The binder covers a largely hydrophobic surface on an archaeal ArnR1-like winged helix-turn-helix domain-containing protein. Most of this surface comes from a phenylalanine-rich helix near the C terminus and the loop that follows it.

Target sequence: MVKDYRSKTKIIADILESINQQGHAKPTKILLDANLSYDRLVKYLDMLVEKKLVERVENSETMYVLTEKGLEFLMEYKRFERFAAAFGLRL

The binder is a 116-residue nanobody with this starting sequence: QLQLVESGGGLVQAGGSMRLSCAASGSIINDYMGWHRQAPGKQRELVAAIYLVITVYDDSVKGRFTISRDNTKNTVYLQMNSLKVEDTAVYYCARGTPSSLGFDYWGQGTQVTVSS

Modelled complex:
């Protein structure tokens, strides 16, 4: 299926948005919200944890939360998206 | 008072490559930076913009142009590959912020001419 023309940065923003809306995010919900394969999601989540945009919380199951840095990135991404859209450019 | 100075323009054959530079007189690290172009008789159009690591492009240049920045040099670049005659224009570097209503500082422009 030809579904994923998104930039890497757009995919990251979609993941962070899903986590932000859930608070303590389940991988299965992130997968659905960000429209990714499981293998791709795991690679992105590993990278986001390494860059400290997301934290992994491991209790009875693995869950994800945004760090302060992750929330800041998401908010600034949305601001730039709005600015660019005013000039006809889509992120 | 921010000043922007473009360089790197000139004459290039179609299919060729060219790199434009925009040197800023002060820090641009938290700014929205953009490259606009204006061909004769046409309206000025934004072709690429960058904020931090986030980039965006007009569809007519996607896959051919790459915007980047070097914050230690306060410089923004536009790498233009696979140039076409219709890319011929004066290219302007511009700066905006989240609080501005568009771009509020502009360079004087650099001419890019693509010959067939």
């Amino acid at each position: 299926m030809v579904k994923d023309y998104r930039s890497k940065t757009k995919i990251i923003a979609d993941i962070l948005e899903s986590i932000n809306q859930q608070g303590h995010a389940k991988p299965t919900k992130i997968l659905l919200d960000a429209n990714l394969s499981y293998d791709r999601l795991v690679k992105y989540l590993d990278m986001l944890v390494e860059k400290k945009l997301v934290e992994r919380v491991e209790n009875s199951e693995t869950m994800y939360v945004l760090t302060e840095k992750g929330l800041e990135f998401l908010m600034e991404y949305k601001r730039f998206e709005r600015f660019a859209a005013a000039f006809g450019l889509r992120l | 008072q921010l000043q922007l100075v473009e360089s790197g323009g000139g004459l290039v054959q179609a299919g060729g490559s060219m790199r434009l530079s925009c040197a800023a007189s002060g820090s641009i690290i938290n700014d929205y930076m953009g490259w606009h172009r204006q061909a004769p008789g046409k309206q000025r159009e934004l072709v690429a913009a960058i904020y931090l690591v986030i980039t965006v492009y007009d569809d007519s240049v996607k896959g051919r142009f790459t915007i980047s920045r070097d914050n230690t040099k306060n410089t923004v670049y536009l790498q233009m590959n696979s140039l076409k005659v219709e890319d011929t224009a004066v290219y302007y570097c511009a700066r905006g912020t989240p609080s501005s209503l568009g771009f509020d500082y502009w360079g004087q422009g650099t001419q890019v001419t693509v010959s067939s």

All structures and binding outcomes here come from computation, not from experiment. Residues are numbered sequentially along each chain, not by an antibody scheme.

At the start, binder Tyr32 in CDR1 and Ala49, Tyr51, Ile54 and Val56 in CDR2 surround target Phe80. Binder Phe103 in CDR3 meets target Phe83 and Phe87. From the framework, Leu46 lies against target Phe87 and Leu89, and Asp59 forms a salt bridge with target Arg90.

All mutations are in the binder. Each variant is built on and compared with the parent sequence, meaning the best design so far, and its mutations are carried forward only if predicted binding improves.

## Variant 1

The binder bearing Ala49Lys, Ile54Asp and Ser100Gly is predicted to stick to the target far worse than the parent sequence. No reliable complex emerges. In the parent, Ala49 rests on target Phe80 and Ile54 lies among target Thr9, Tyr77, Phe80 and Leu91, while Ser100 is peripheral. Burying two charges in this mostly nonpolar patch is the likely cost.

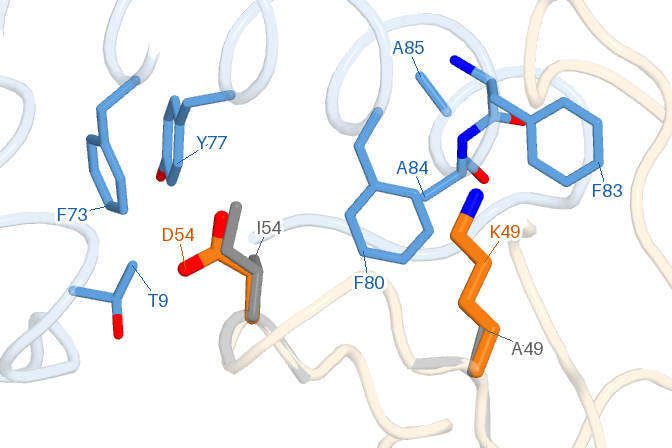
Ile54Asp and Ala49Lys are laid onto the parent's pose near target Tyr77 and Phe80, with old side chains gray, new ones orange and target residues blue. These views use one predicted model apiece and draw its polar contacts as dashes; a bond that most other predictions lack is treated as absent in the text.

## Variant 2

The computed effect of Tyr32Val, Leu52Ile and Phe103Leu on binding is strongly detrimental, and the binder cannot be placed with confidence. The two lost rings cover target Phe80, Phe83 and Phe87 between them, whereas Leu52 only grazes target Glu76. Smaller aliphatic side chains may leave the phenylalanines poorly covered.

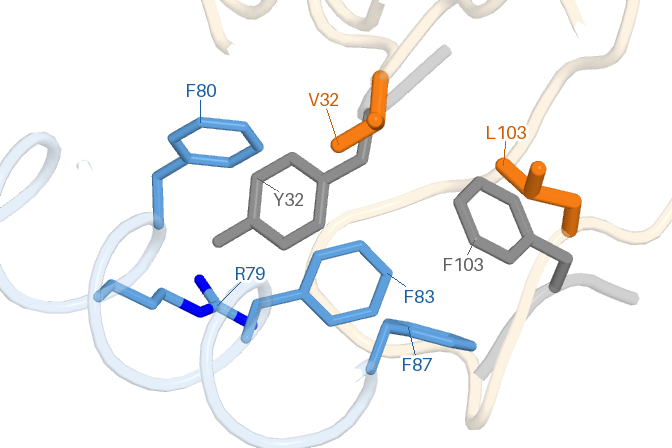
Tyr32Val and Phe103Leu are shown with target Arg79, Phe80, Phe83 and Phe87.

## Variant 3

Our model estimates that Ile54Phe, Thr97Ser and Pro98Ser boost binding, and all three enter the parent sequence. Phe54 keeps the contacts with target Thr9, Tyr77 and Phe80, gives up Leu91 and reaches Phe73 and Glu76. Ser97 stays marginal, and Ser98 loosens the contact with target Arg79. Binder Leu52 and Leu101 also settle against target Glu76 and Phe83, respectively. The larger ring plausibly suits its aromatic surroundings, although its contribution is not isolated.

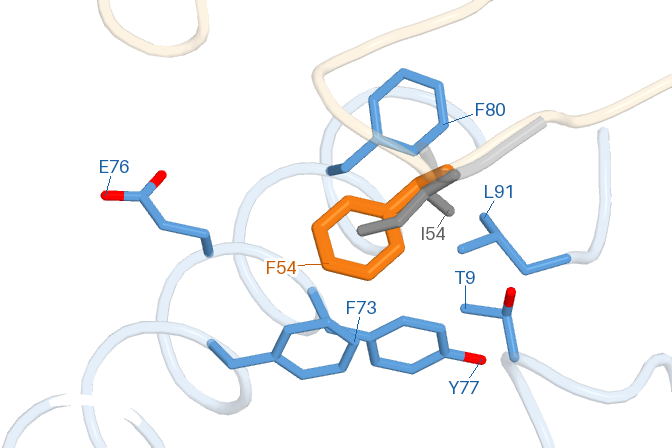
Ile54Phe is shown among target Thr9, Phe73, Glu76, Tyr77, Phe80 and Leu91.

## Variant 4

With Ile50Val, Thr55Phe and Ser97Trp, the binder is expected to hold the target about as well as the parent sequence. Before and after, positions 50 and 55 only brush target Phe80, and position 97 only brushes target Phe83. Large rings seem to add little at the fringe of the interface.

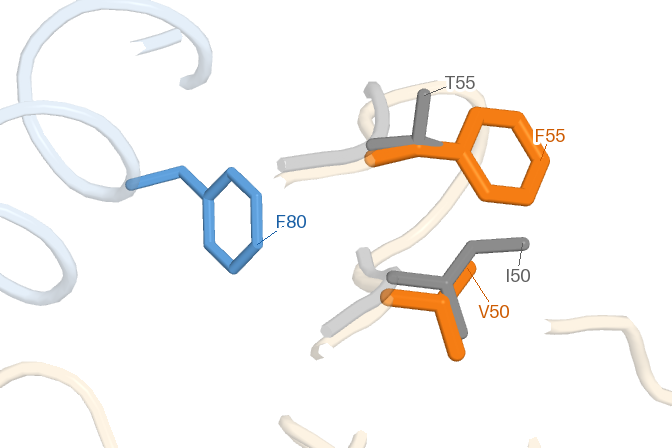
Thr55Phe and Ile50Val are shown beside target Phe80.

## Variant 5

The predicted effect of Ser97Gly and Leu101Lys is roughly neutral. Position 97 remains marginal. Leu101 lies against target Phe83, while its replacement only skims target Phe87, suggesting that this leucine contact is dispensable.

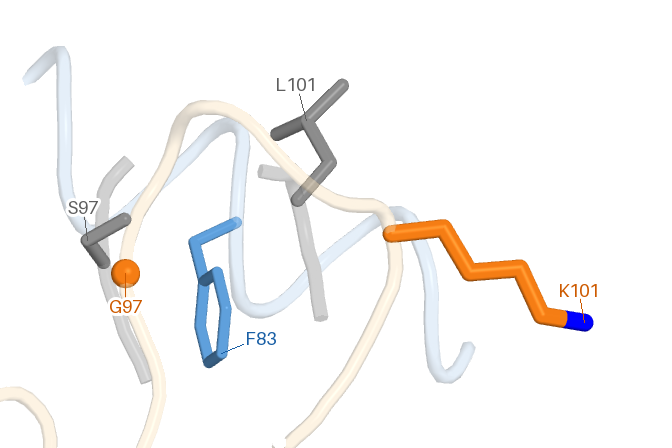
Leu101Lys and Ser97Gly are shown beside target Phe83.

## Variant 6

Tyr51Lys, Phe54Trp and Phe103Glu are estimated to diminish binding greatly, leaving no dependable pose. The parent's Tyr51 hydrogen-bonds to target Glu76, and its Phe103 lies on target Phe83 and Phe87. A carboxylate is probably a poor partner for those rings, and tryptophan may overfill the site of Phe54, but the three effects cannot be separated.

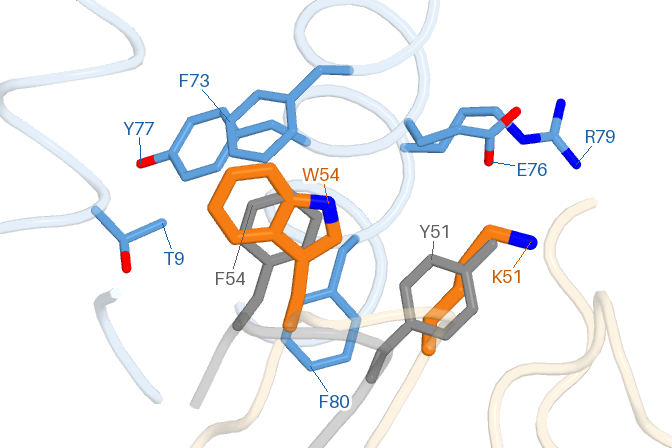
Phe54Trp and Tyr51Lys are shown with target Phe73, Glu76, Tyr77 and Phe80.

## Variant 7

The binder bearing Tyr51Gly and Gly96Ala is predicted to stick far better than the parent sequence, and both mutations are carried forward. Gly51 gives up the tyrosine's hydrogen bond to target Glu76 and hardly reaches target Phe80. Binder Tyr32 now hydrogen-bonds to that glutamate and lies against it, and binder Val53 contacts it too. Ala96 adds a methyl group against target Phe83 as binder Leu101 withdraws. Removing the ring may let its neighbors close on the helix, though the gain belongs to the pair of mutations.

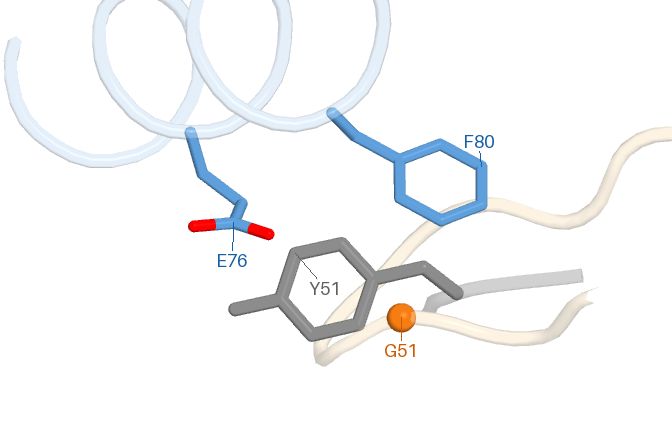
Tyr51Gly is shown with target Glu76 and Phe80.

## Variant 8

The modelled effect of Asn30Ser, Gly51Phe and Ala96Gly is strongly detrimental. Phe51 puts a ring back against target Glu76 and Phe80, and binder Tyr32 and Val53 lose their hold on the glutamate. Gly96 forfeits target Phe83, while position 30 makes no lasting contact in either form. This largely reverses variant 7 and suggests that a residue can gain contacts at its neighbors' expense.

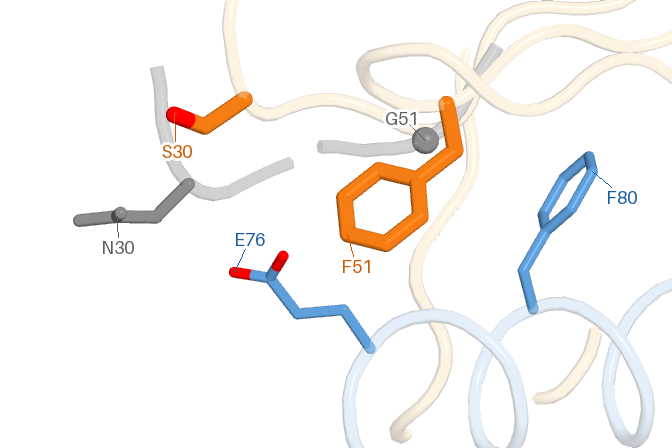
Gly51Phe and Asn30Ser are shown with target Glu76 and Phe80.

## Variant 9

Our model estimates that Tyr32Arg and Val56Thr sharply diminish binding, and it finds no convincing pose. In the parent, Tyr32 spans target Glu76, Phe80 and Phe83, while Val56 nestles among target Phe80, Ala84, Leu89, Arg90 and Leu91. Arginine could pair with the glutamate but may not replace the ring. Threonine keeps valine's shape but would bring a hydroxyl into a largely hydrophobic pocket.

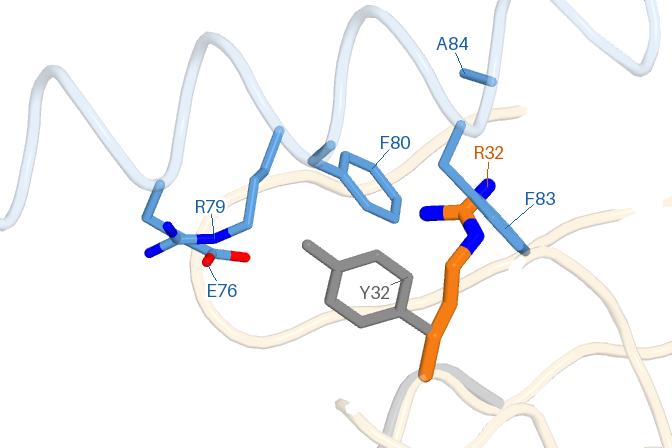
Tyr32Arg is laid onto the parent's pose near target Glu76, Arg79, Phe80 and Phe83.

## Variant 10

With Ala49Ile, Val53Tyr and Val56Tyr, the binder is expected to attach far more weakly than the parent sequence. Ile49 adds target Phe83 and Tyr53 retains target Phe73 and Glu76, but Tyr56 loses target Ala84 and Arg90. Binder Leu46, Phe54 and Asp58 also part from target Phe87, Leu91 and Leu89, respectively. Tyrosine may be too large for position 56, prying the binder off the target's loop despite a new hydrogen bond from binder Tyr32 to the backbone of target Phe80.

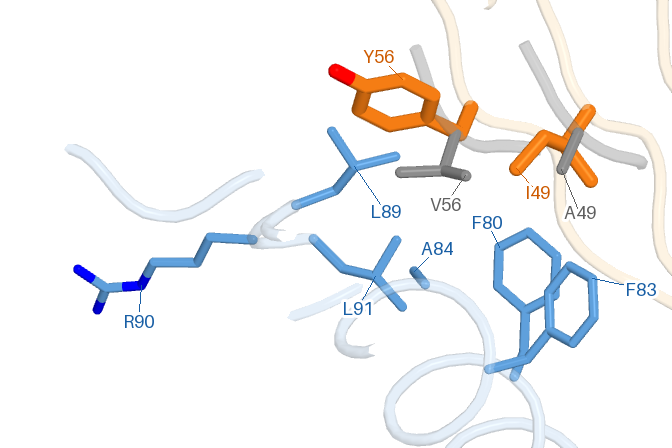
Val56Tyr and Ala49Ile are shown with target Phe80, Phe83, Ala84 and Leu89.

## Variant 11

The computed effect of Tyr32Trp and Val56Gln is severely detrimental, with no trustworthy complex to inspect. Tryptophan is bulkier than tyrosine and lacks its hydroxyl for bonding to target Glu76. Glutamine would put a longer, polar side chain beside target Ala84 and Leu89. Either change could explain the loss.

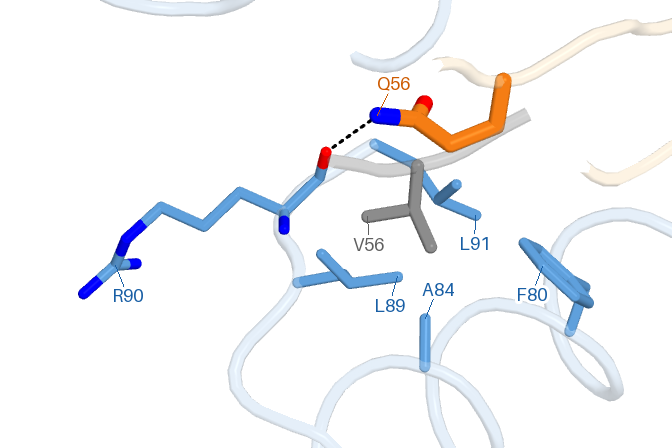
Val56Gln is shown among target Phe80, Ala84, Leu89, Arg90 and Leu91.

## Variant 12

Leu52Arg, Phe54Ile and Asp58Ser are estimated to diminish binding greatly. Ile54 no longer reaches target Phe73 or Glu76, and Ser58 keeps little contact with target Leu89. Arg52 lies against target Glu76 without forming a salt bridge. Binder Tyr32 and Val53 also lose packing against that glutamate, and Val56 against target Arg90. Together with variant 3, this points to a preference for phenylalanine at position 54.

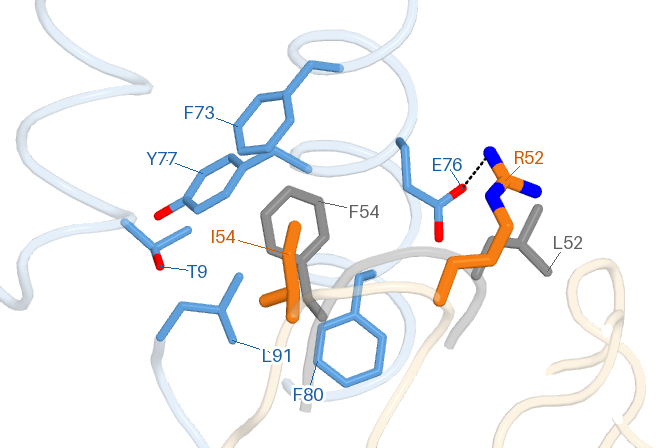
Phe54Ile and Leu52Arg are shown with target Phe73, Glu76, Tyr77 and Phe80.

## Variant 13

The binder bearing Tyr32Phe, Val56Met and Gly102Ser is predicted to stick far worse than the parent sequence. Its placement is uncertain. Phenylalanine cannot make the tyrosine's hydrogen bond to target Glu76, and methionine may be too long for the valine's pocket. Gly102 scarcely meets target Phe87, though serine could alter the shape of CDR3. Hydrophobicity at positions 32 and 56 does not by itself preserve the interface here.

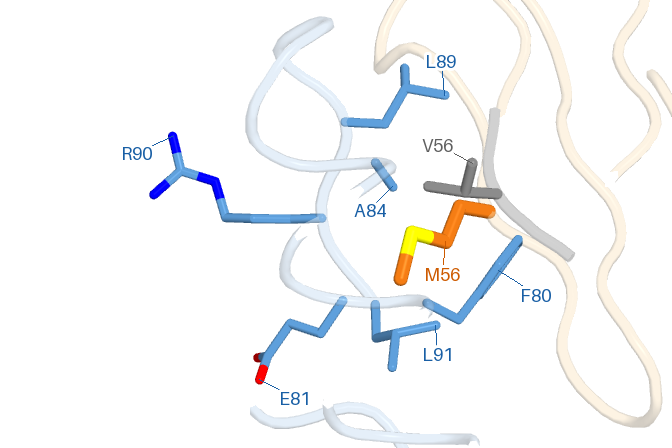
Val56Met is shown with target Phe80, Glu81, Ala84 and Leu89.

## Variant 14

The predicted effect of Gly51Ala and Thr55Asn is detrimental. Ala51 gains contact with target Phe80, but binder Tyr32 and Leu52 lose packing against target Glu76, and Val53 against target Phe73. Asn55 stays as peripheral as the threonine. Even a methyl group at position 51 may therefore disturb the surrounding fit, although a cost from asparagine is not excluded.

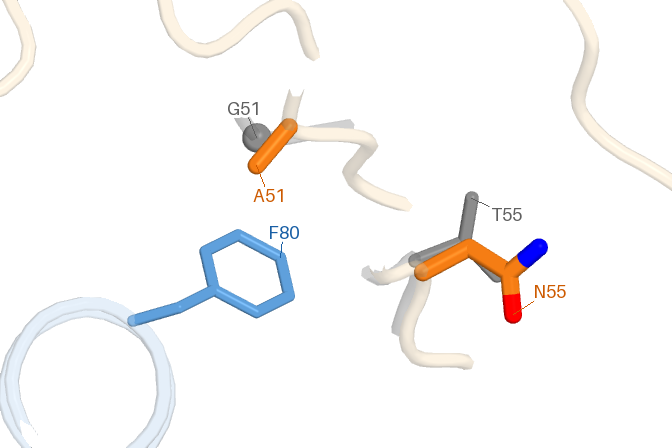
Thr55Asn and Gly51Ala are shown beside target Phe80.

## Variant 15

Our model estimates that Tyr32His, Leu52Ile and Val56Ile greatly weaken binding. His32 keeps a hydrogen bond to target Glu76 but no longer lies against it, and the Ile52 backbone adds another such bond. Ile56 loses target Ala84, binder Leu46 and Asp58 lose target Leu89, and Phe54 loses target Leu91. The resemblance to variant 10 suggests that extra bulk at position 56 loosens the fit along the target's loop.

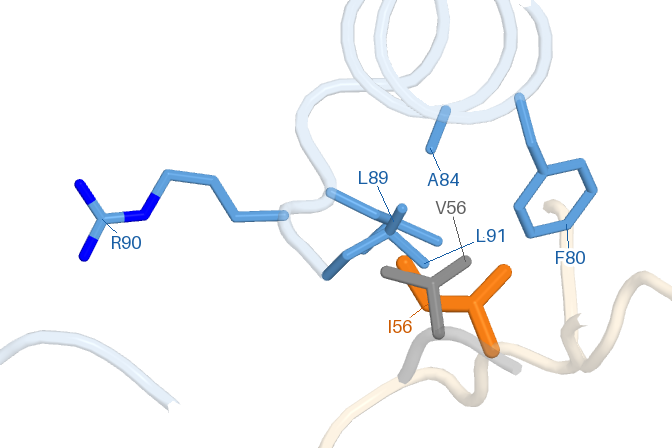
Val56Ile is shown among target Phe80, Ala84, Leu89, Arg90 and Leu91.

## Variant 16

With Ala49Ile and Thr55Ser, the binder is expected to stick about as well as the parent sequence. Ile49 extends from target Phe80 to Phe83 and Leu89, and Ser55 remains marginal. Binder Tyr32 gains hydrogen bonds to target Arg79 and the Phe80 backbone, and Leu101 regains target Phe83. However, binder Phe54 and Asp58 lose target Leu91 and Leu89, so the changes may cancel. This tolerance makes Ile49 a less likely cause of the loss in variant 10.

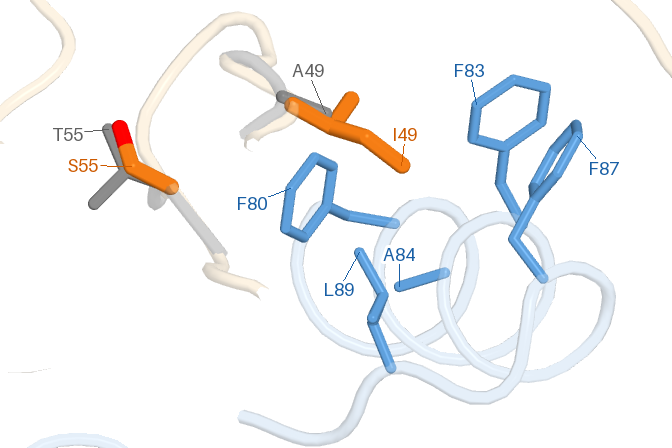
Ala49Ile and Thr55Ser are shown with target Phe80, Phe83 and Leu89.

## Variant 17

The modelled effect of Leu52Asn and Phe103Met is roughly neutral. Met103 covers target Phe83 and Phe87 as the ring does, suggesting that a sizeable nonpolar side chain can suffice there. Asn52 draws back from target Glu76, while binder Ala49 gains target Phe83 and Val56 loses target Arg90.

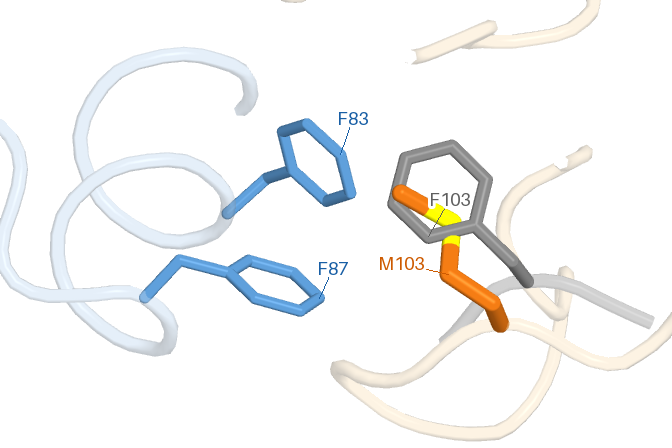
Phe103Met is shown with target Phe83 and Phe87.

## Variant 18

Tyr32Trp and Tyr57Asn are estimated to diminish binding severely, and no reliable pose results. The parent's Tyr57 only grazes target Leu89, whereas Tyr32 engages target Glu76, Phe80 and Phe83. Tryptophan, also present in variant 11, is the likelier cause, although Tyr57 might support the binder's own structure.

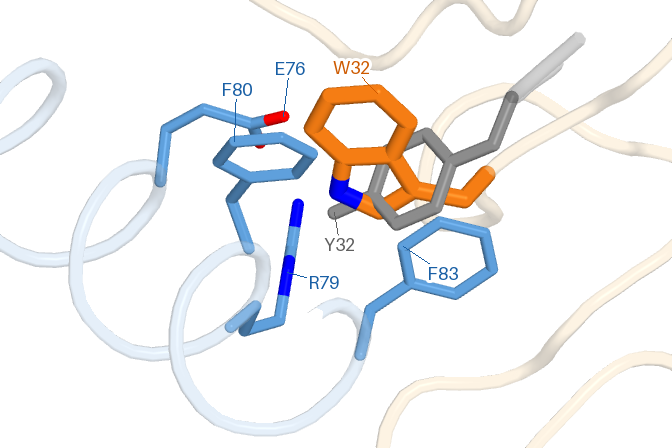
Tyr32Trp is shown with target Glu76, Arg79, Phe80 and Phe83.

## The final design and the target's preferences

Variant 7 ranks highest, with far better predicted binding than the start. It carries Tyr51Gly, Ile54Phe, Gly96Ala, Thr97Ser and Pro98Ser.

Final sequence: QLQLVESGGGLVQAGGSMRLSCAASGSIINDYMGWHRQAPGKQRELVAAIGLVFTVYDDSVKGRFTISRDNTKNTVYLQMNSLKVEDTAVYYCARASSSSLGFDYWGQGTQVTVSS

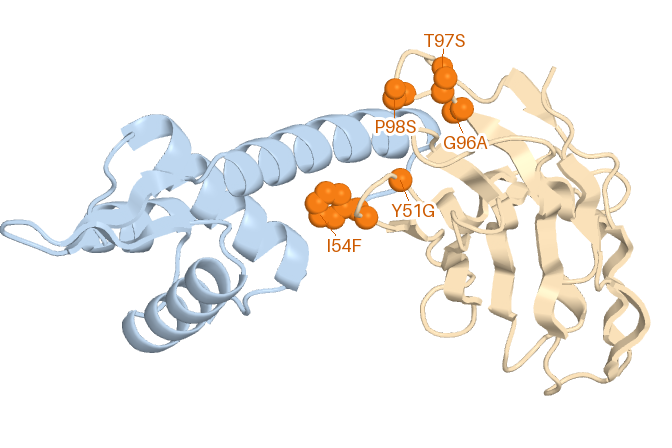
The final complex is shown with the target pale blue, the binder pale orange and side chains that differ from the start as orange spheres.

Because every variant combines mutations, preferences at single positions are inferences. The predictions favor a close, mostly nonpolar fit around target Phe80, with a hydrogen bond to target Glu76 alongside. On the binder, this means tyrosine at 32 to supply both ring and hydroxyl, phenylalanine at 54 to span target Phe73, Tyr77 and Phe80, and a compact valine at 56 between the target's helix and loop. They also favor glycine at 51, which appears to leave room for its neighbors, paired with alanine at 96 against target Phe83. Phenylalanine or methionine at 103 covers target Phe83 and Phe87.

Binder positions 55, 97 and 101 accept quite different side chains, and position 49 accepts alanine or isoleucine. The predictions argue against charges at 49, 54 and 103, added bulk at 51, larger or polar residues at 56, and replacing Tyr32, even with another aromatic residue.